# Designing a minibinder for an OmpH family protein

How does a small protein grip a surface where oily side chains lie among charged and polar ones? Covering nonpolar groups is favorable, but a polar group stripped of water needs a new partner. That is the problem on this largely helical site of an OmpH family outer membrane protein from Roseateles.

Target sequence: MKTAITIAAVSLFAAMTGAAAQPLKIGFVDVQQVLQESAPSKAAGARLENEFGSRTKELQRLEARLREASEKLDKDAAVLSEEERGRRNRDLTNQKRELERRSREFQEDAERRQQEEQRVVKDRFDKAVKQVFEAEKYDLILQDNAPFRSAAVDVTKKVLDAMAAQK

Starting binder, 65 residues: MSSKSSLKKEMFYELFDLLFAINKAEEEADDSGGDDDDDEKAFKELRAAVFHLLFFMDFDFNILS

This is the structural model for those sequences.
């Protein structure tokens, strides 16, 4: 009786070990979700606002003043001399050019800062993916957009959590 | 020169207009005697969300290349 049970147990174990071929462990990370939800990417938006918020207010106030001055000139045009109308038009044109110059400068500065922040978030993301890859023994992690994926392959939440835990 | 470069400039203009609209609304709230720290925080958060959209709209993430 014990000998028959021992033989059966060994046979079952041998069958299980003989069938235990290890499949590849493949992960998927949804990069769009990381950009929308990660703490570092949201913090990048807050840093850019802190850095540029007042400049955007100054540009908006200048644009409002120029709009008001342009409307006033249009309203007053019929009662102004040609000389005074010409002078006011030249002044408005010069101020509009200055606004455009400052707006372009802001756009260039914001784009440069955006690219710097993107590099920081990418570095943190790369480190988080590597951490998940190593800790959970993945063979490959893909970043492509895959509309049909099981929860077993989706590592997005693990990556988000790892990014949030970084110093 | 490329169509990507022109689209990027157009997206900046639209986000810029959105920032201007937020700033104008804040001025109107301030003019109405708004001295509320909650209002100031809300406008900063709205601007931060616009900068977050700007950040993410031009991002090319290739992690395993």
């Amino acid at each position: 009786m014990k000998t028959a049970i021992t033989i059966a147990a060994v046979s079952l174990f041998a069958a299980m070990t003989g069938a235990a071929a290890q499949p590849l462990k493949i992960g998927f990370v949804d990069v769009q979700q990381v950009l929308q939800e990660s703490a570092p990417s949201k913090a990048a938006g807050a840093r850019l606002e802190n850095e540029f918020g007042s400049r955007t207010k100054e540009l908006q106030r200048l644009e409002a003043r120029l709009r008001e001055a342009s409307e006033k000139l249009d309203k007053d045009a019929a009662v102004l001399s040609e000389e005074e109308r010409g002078r006011r038009n030249r002044d408005l044109t010069n101020q509009k050019r200055e606004l455009e110059r400052r707006s372009r400068e802001f756009q260039e500065d914001a784009e440069r800062r955006q690219q710097e922040e993107q590099r920081v978030v990418k570095d943190r993301f790369d480190k988080a993916v590597k951490q998940v890859f190593e800790a959970e023994k993945y063979d490959l992690i893909l970043q492509d957009n895959a509309p049909f994926r099981s929860a077993a392959v989706d590592v997005t939440k693990k990556v988000l959590d790892a990014m949030a835990a970084q110093k | 020169m490329s169509s990507k470069s022109s689209l990027k400039k157009e997206m900046f203009y639209e986000l810029f207009d959105l920032l201007f609209a937020i700033n104008k609304a804040e001025e109107e709230a301030d003019d109405s005697g708004g001295d509320d720290d909650d209002d100031e925080k809300a406008f900063k958060e709205l601007r931060a969300a616009v900068f977050h959209l700007l950040f993410f709209m031009d991002f090319d993430f290739n992690i395993l290349s």

All structures and outcomes here are computed predictions, and none has been measured. Each design is compared with the working design, the best so far. Changed residues are always the binder's, and the residues they touch are the target's.

## 1. Position 48

Ala48, in the binder's second helix, rests against Glu49. What does Ala48Thr do?

Result: Predicted affinity increases, and the change is kept. Threonine touches Ala46 as well as Glu49, and the backbone of binder Met57 gains hydrogen bonds to target Gln114 and Gln118. A slightly larger side chain may seat the helix better.

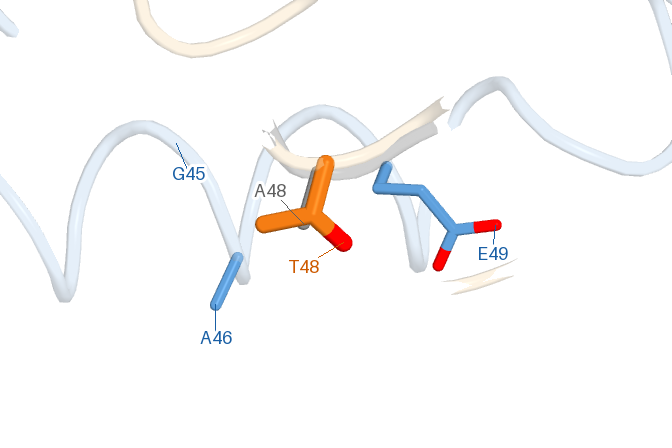
Ala48Thr near Gly45, Ala46 and Glu49, with the old side chain gray, the new one orange and target residues blue. Dashes in these pictures mark polar contacts in a single prediction; the text follows the consensus of the predictions, so the two can differ.

## 2. Positions 20, 58 and 61

Phe20, in the first helix, lies against Leu59, Gln60 and Glu63. In the binder's tail, Asp58 grazes Gln118, and Phe61 contacts Val31, Leu35 and Lys122. How do Phe20Val, Asp58Asn and Phe61Leu fare together?

Result: The design underperforms in silico. Asn58 reaches Gln114, but Val20 keeps only Gln60 and Leu61 only Val31. Shrinking two rings probably sacrifices packing, though no single change can be blamed.

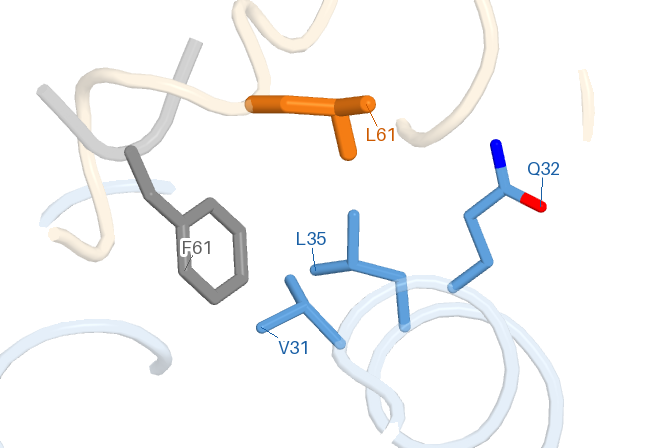
Phe61Leu near Val31, Gln32 and Leu35, with the old binder laid onto the new pose.

## 3. Position 52

His52, in the second helix, touches Gln36 and hydrogen-bonds to Ser41 and the backbone of Leu35. What follows from His52Phe?

Result: By the model, this design is more likely to bind, so it becomes the working design. Phenylalanine gives up both hydrogen bonds and lies against Ser41. Those bonds may have barely repaid the cost of taking histidine out of water.

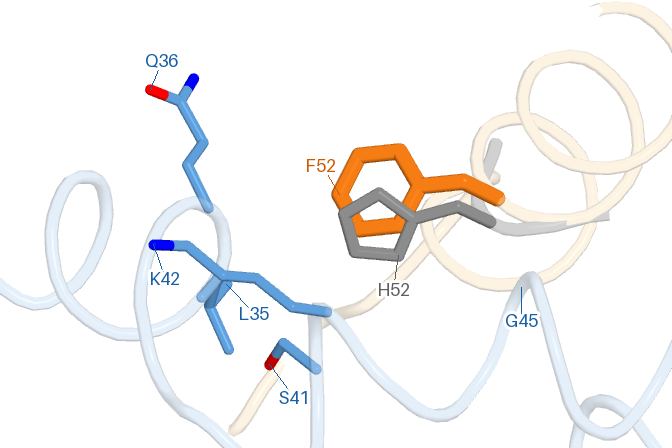
His52Phe near Leu35, Gln36, Ser41 and Lys42.

## 4. Position 24

Lys24, in the first helix, sits near the likewise positive Arg67. What happens when Lys24Asp reverses its charge?

Result: Predicted affinity decreases. Aspartate hydrogen-bonds to Gln60, while binder Asn23 loses its bond to the backbone of target Thr56. That disturbance, or aspartate's poor fit in helices, may outweigh the relief from repulsion.

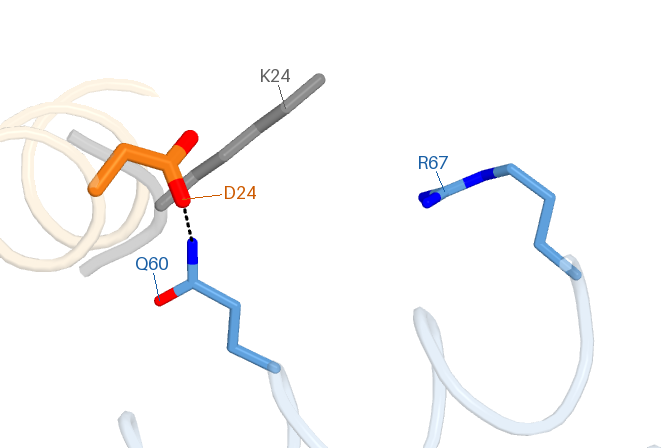
Lys24Asp near Gln60 and Arg67.

## 5. Position 59

Phe59, in the tail, contacts Leu35, Gln118 and Val121. What does the added hydroxyl of Phe59Tyr do?

Result: The model rates the design less likely to bind. Tyrosine loses Val121 and makes no hydrogen bond to the target, suggesting that a polar tip suits this greasy spot poorly.

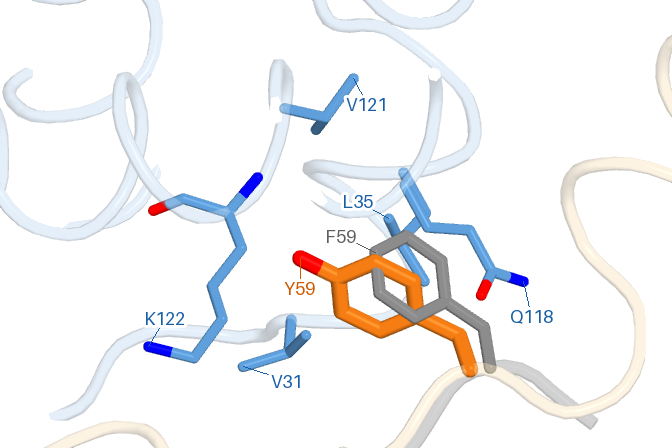
Phe59Tyr near Leu35, Gln118 and Val121.

## 6. Position 48 again

Thr48 now sits against Gly45 and Ala46. How does the larger side chain of Thr48Leu fare?

Result: It underperforms in silico. Leucine touches Ala46 and Glu49, and binder Lys44 loses its contacts with target Glu49 and Asn50. Since threonine beats both alanine and leucine, the space seems to suit modest bulk.

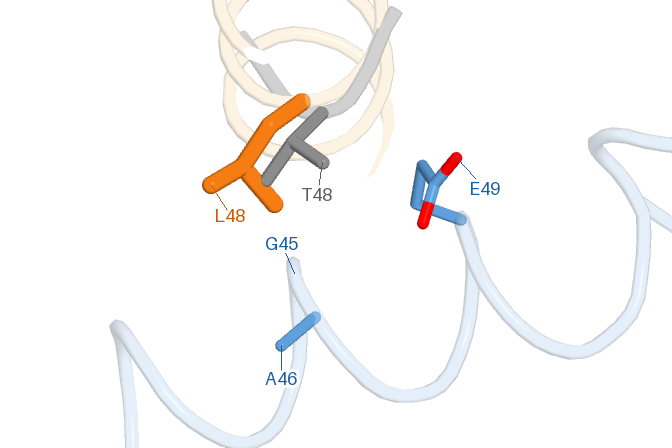
Thr48Leu near Gly45, Ala46 and Glu49.

## 7. Positions 16, 54 and 63

Phe16 touches Phe106, the backbone of Leu54 hydrogen-bonds to Gln114, and Ile63 in the tail has no lasting contact. What comes of Phe16Leu, Leu54Ile and Ile63Trp?

Result: This design outperforms the working design in silico, and all three changes carry forward. Leu16 and Ile54 preserve the old contacts, while Trp63 spreads across Val31, Leu35, Val121, Lys122 and Phe125. Covering that mostly nonpolar patch is a plausible explanation, although tryptophan is not tested alone.

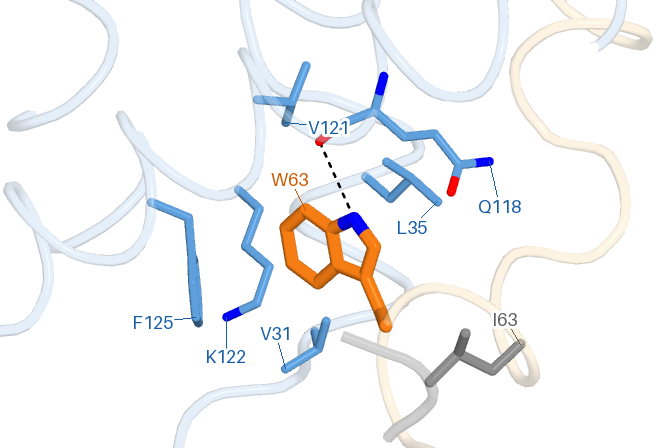
Ile63Trp near Val31, Leu35, Val121, Lys122 and Phe125, with the old binder laid onto the new pose.

## 8. Positions 9, 27 and 55

Lys9 brushes Gln107, and Glu27 brushes Gln60 and Arg61. Phe55, in the second helix, nestles among Leu35, Ser41, Ala44, Glu117, Gln118 and Val121. What do Lys9Glu, Glu27Asp and Phe55Gln do?

Result: Predicted affinity decreases. Glu9 stays peripheral and Asp27 forms a salt bridge with Arg61, but Gln55 has only a hydrogen bond to the Ser41 backbone. Losing the ring's packing is the likeliest cost.

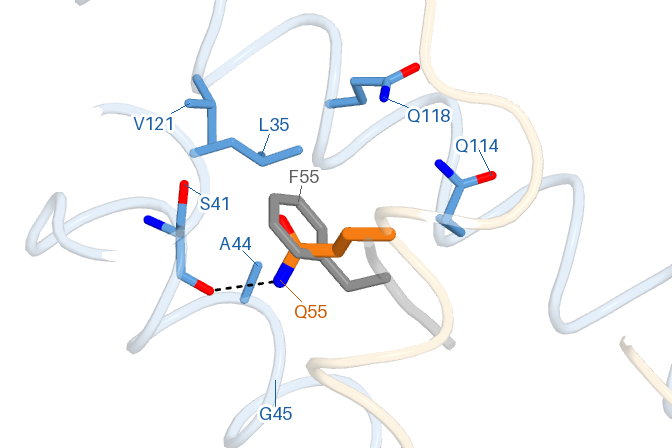
Phe55Gln near Leu35, Ser41, Ala44, Gln118 and Val121.

## 9. Position 47

Arg47, in the second helix, forms a salt bridge with Glu49 but also lies near the positive Lys57. What is the balance for Arg47Leu?

Result: The design is far less likely to bind, by the model, which finds no reliable placement for it. The salt bridge probably matters much more than the nearby repulsion.

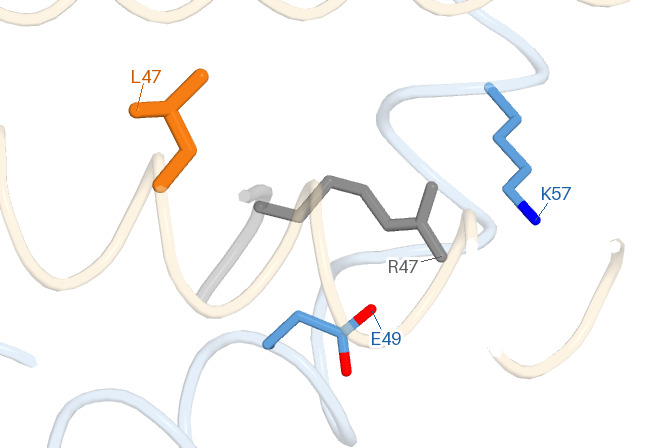
Arg47Leu near Glu49 and Lys57, with the variant laid onto the earlier design's pose.

## 10. Positions 24, 52 and 55

Lys24 is near Arg67, Phe52 touches Gln36 and Ser41, and Phe55 fills its pocket beside Val121. How do Lys24Ser, Phe52Ser and Phe55Arg fare?

Result: Predicted affinity decreases sharply, and the binder's position becomes uncertain. Replacing two neighboring rings with polar groups may undo the second helix's grip, but the three effects cannot be separated.

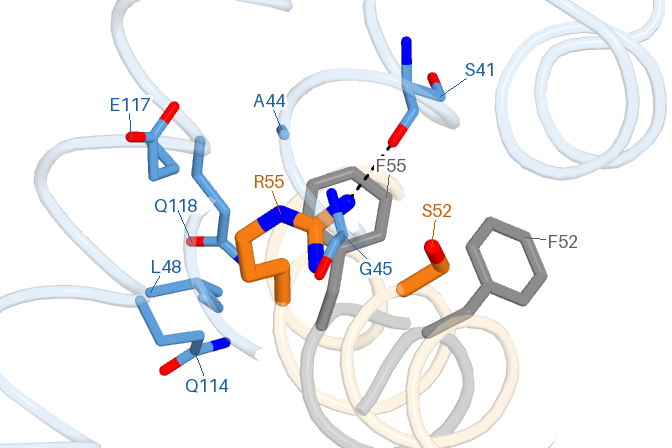
Phe55Arg and Phe52Ser near Ser41, Ala44, Glu117 and Gln118.

## 11. Positions 16, 44 and 57

Leu16 touches Phe106, Lys44 pairs with Glu49 and hydrogen-bonds to Asn50, and the Met57 backbone bonds to Gln114 and Gln118. What follows from Leu16Ile, Lys44Arg and Met57Glu?

Result: The combination underperforms in silico. Ile16 keeps its contact, but Arg44 merely touches Glu49, and Glu57 bonds only to Gln114. Binder Lys8 also loses its salt bridge to target Glu111. These polar losses may add up.

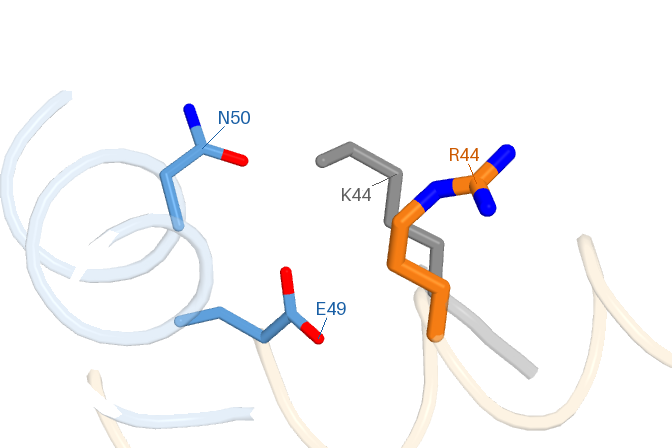
Lys44Arg near Glu49 and Asn50.

## 12. Position 12

Phe12, in the first helix, covers Phe106, Gln107 and Ala110. What does Phe12Asn do?

Result: Binding becomes less likely, by the model. Asparagine makes no persistent contact, presumably being too short and polar to cover this patch.

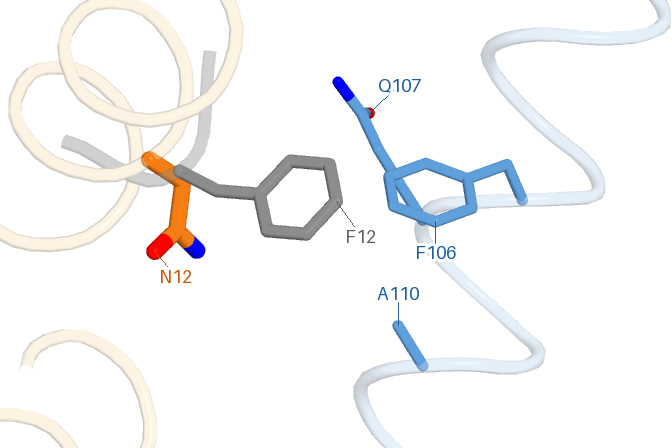
Phe12Asn near Phe106, Gln107 and Ala110.

## 13. Position 23

Asn23, in the first helix, hydrogen-bonds to both the side chain and backbone of Thr56, and touches Lys57 and Gln60. What happens with the similarly sized, nonpolar side chain of Asn23Val?

Result: The design underperforms in silico by a wide margin. Valine touches the same three residues but cannot make either bond. Here, unlike at binder position 52, the hydrogen bonds appear to anchor the helix.

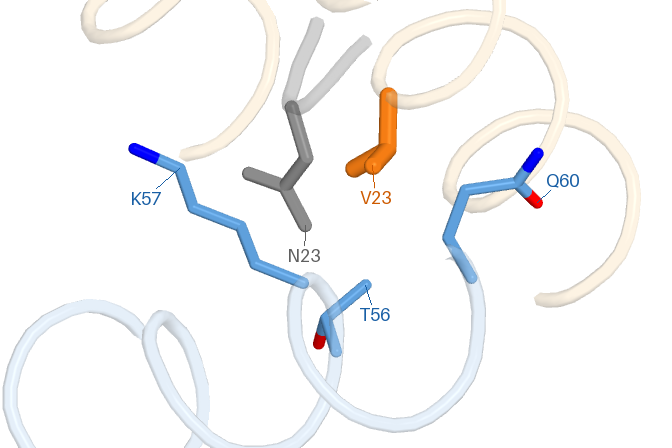
Asn23Val near Thr56, Lys57 and Gln60.

## 14. Position 55

Phe55 sits in the pocket that includes Ser41, Ala44 and Val121. What does Phe55Tyr do there?

Result: Predicted affinity is about the same, and phenylalanine stays. Tyrosine retains most of the packing and hydrogen-bonds to Ser41 and the Leu35 backbone. Those bonds may just offset the cost of burying its hydroxyl.

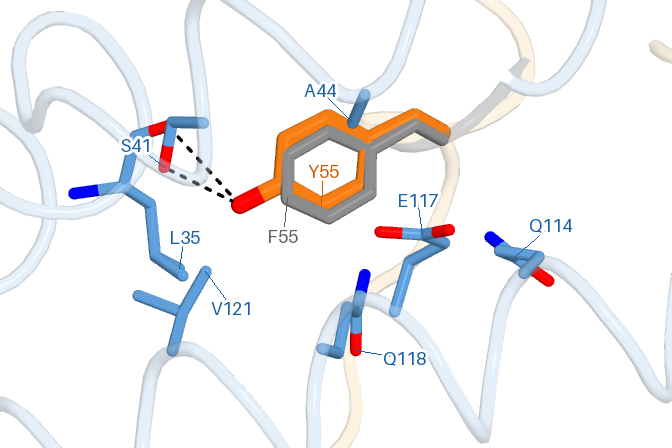
Phe55Tyr near Leu35, Ser41, Ala44 and Val121.

## 15. Positions 19, 20 and 62

Leu19 grazes Thr56, Phe20 contacts Leu59, Gln60 and Glu63, and Asn62 in the tail hydrogen-bonds to Gln118. How do Leu19Thr, Phe20Tyr and Asn62Glu fare?

Result: The model finds this design much less likely to bind. Thr19 settles against Thr56, but Tyr20 loses Glu63, and Glu62 has no stable partner. Weakening both helix and tail may contribute, though the contacts do not fully explain so large a drop.

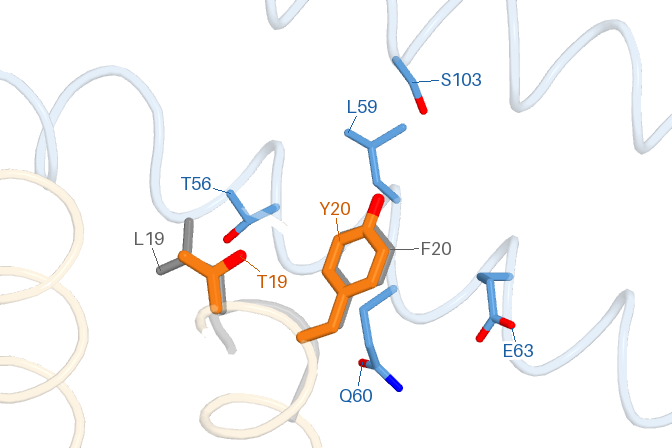
Phe20Tyr and Leu19Thr near Thr56, Leu59, Gln60 and Glu63.

## 16. Positions 26, 55 and 57

Glu26 forms a salt bridge with Lys57, Phe55 occupies its pocket, and the Met57 backbone bonds to Gln114 and Gln118. What comes of Glu26Asp, Phe55Ser and Met57Asn?

Result: Predicted affinity decreases steeply, with no dependable binding arrangement. Serine is probably too small for the pocket, and the other two changes may add to the loss.

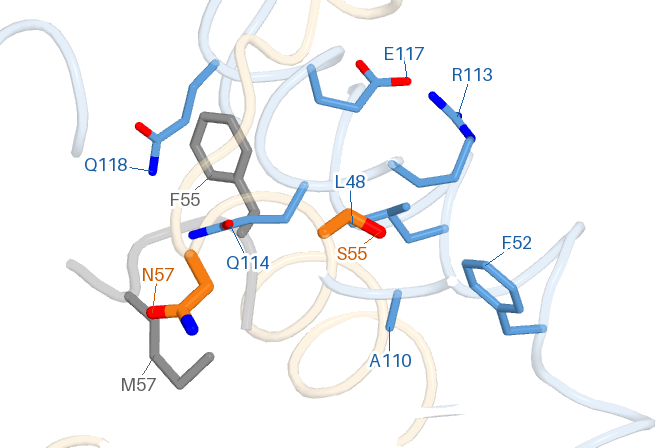
Phe55Ser and Met57Asn near target Gln114, Glu117 and Gln118, with the variant laid onto the earlier design's pose.

## 17. Positions 35, 56 and 59

Asp35, in the loop between the helices, has no regular contact. Phe56 touches Leu35 and Gln36, and Phe59 now touches Gln32 and Leu35. What do Asp35Leu, Phe56Leu and Phe59Ile do?

Result: The design outperforms the working design in silico, and all three changes are kept. Binder Leu35 still has no steady contact. Leu56 and Ile59 both touch target Leu35, and Ile59 also reaches Gln118. The backbones of binder Phe61 and Trp63 gain hydrogen bonds to target Gln143. Smaller nonpolar side chains may let the tail settle, though no change is isolated.

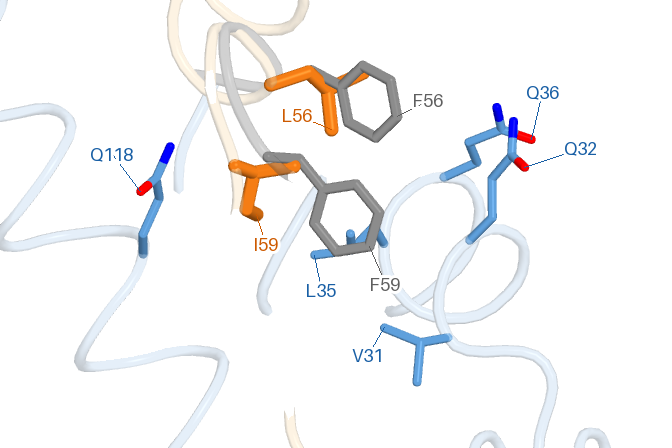
Phe59Ile and Phe56Leu near target Gln32, Leu35, Gln36 and Gln118.

## What this target wants

Design 17 is the best overall. It carries Phe16Leu, Asp35Leu, Ala48Thr, His52Phe, Leu54Ile, Phe56Leu, Phe59Ile and Ile63Trp. Its interface is confidently modelled, and it far outperforms the starting binder in silico.

Final binder: MSSKSSLKKEMFYELLDLLFAINKAEEEADDSGGLDDDDEKAFKELRTAVFFLIFLMDIDFNWLS

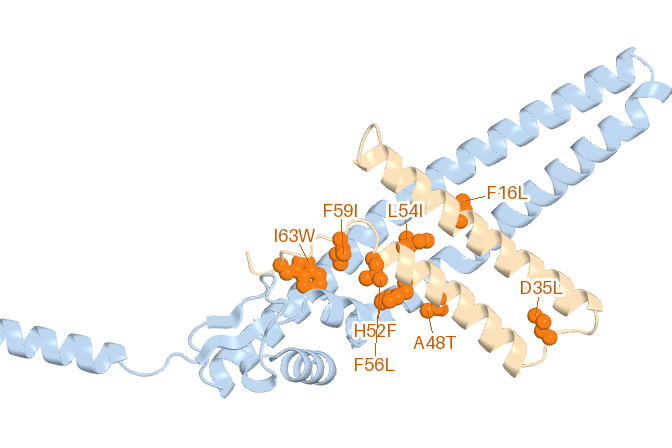
The final complex, with the target pale blue, the binder pale orange and side chains that differ from the start as orange spheres.

The predictions favor nonpolar packing held in place by a few polar anchors. The clearest anchors are binder Asn23, bonded to target Thr56, and binder Arg47, paired with target Glu49. Threonine is the best fit tried at binder position 48.

For packing, they favor aromatic rings at binder positions 12, 52 and 55, which face target Phe106, Ser41 and the Val121 pocket, respectively. Evidence from combined changes also supports Phe20, aliphatic side chains at 56 and 59, and Trp63 over the target's Val31, Leu35 and Phe125.

The model argues against making either anchor nonpolar, trading the packing rings for non-aromatic polar side chains, or placing aspartate at 24, leucine at 48 or tyrosine at 59.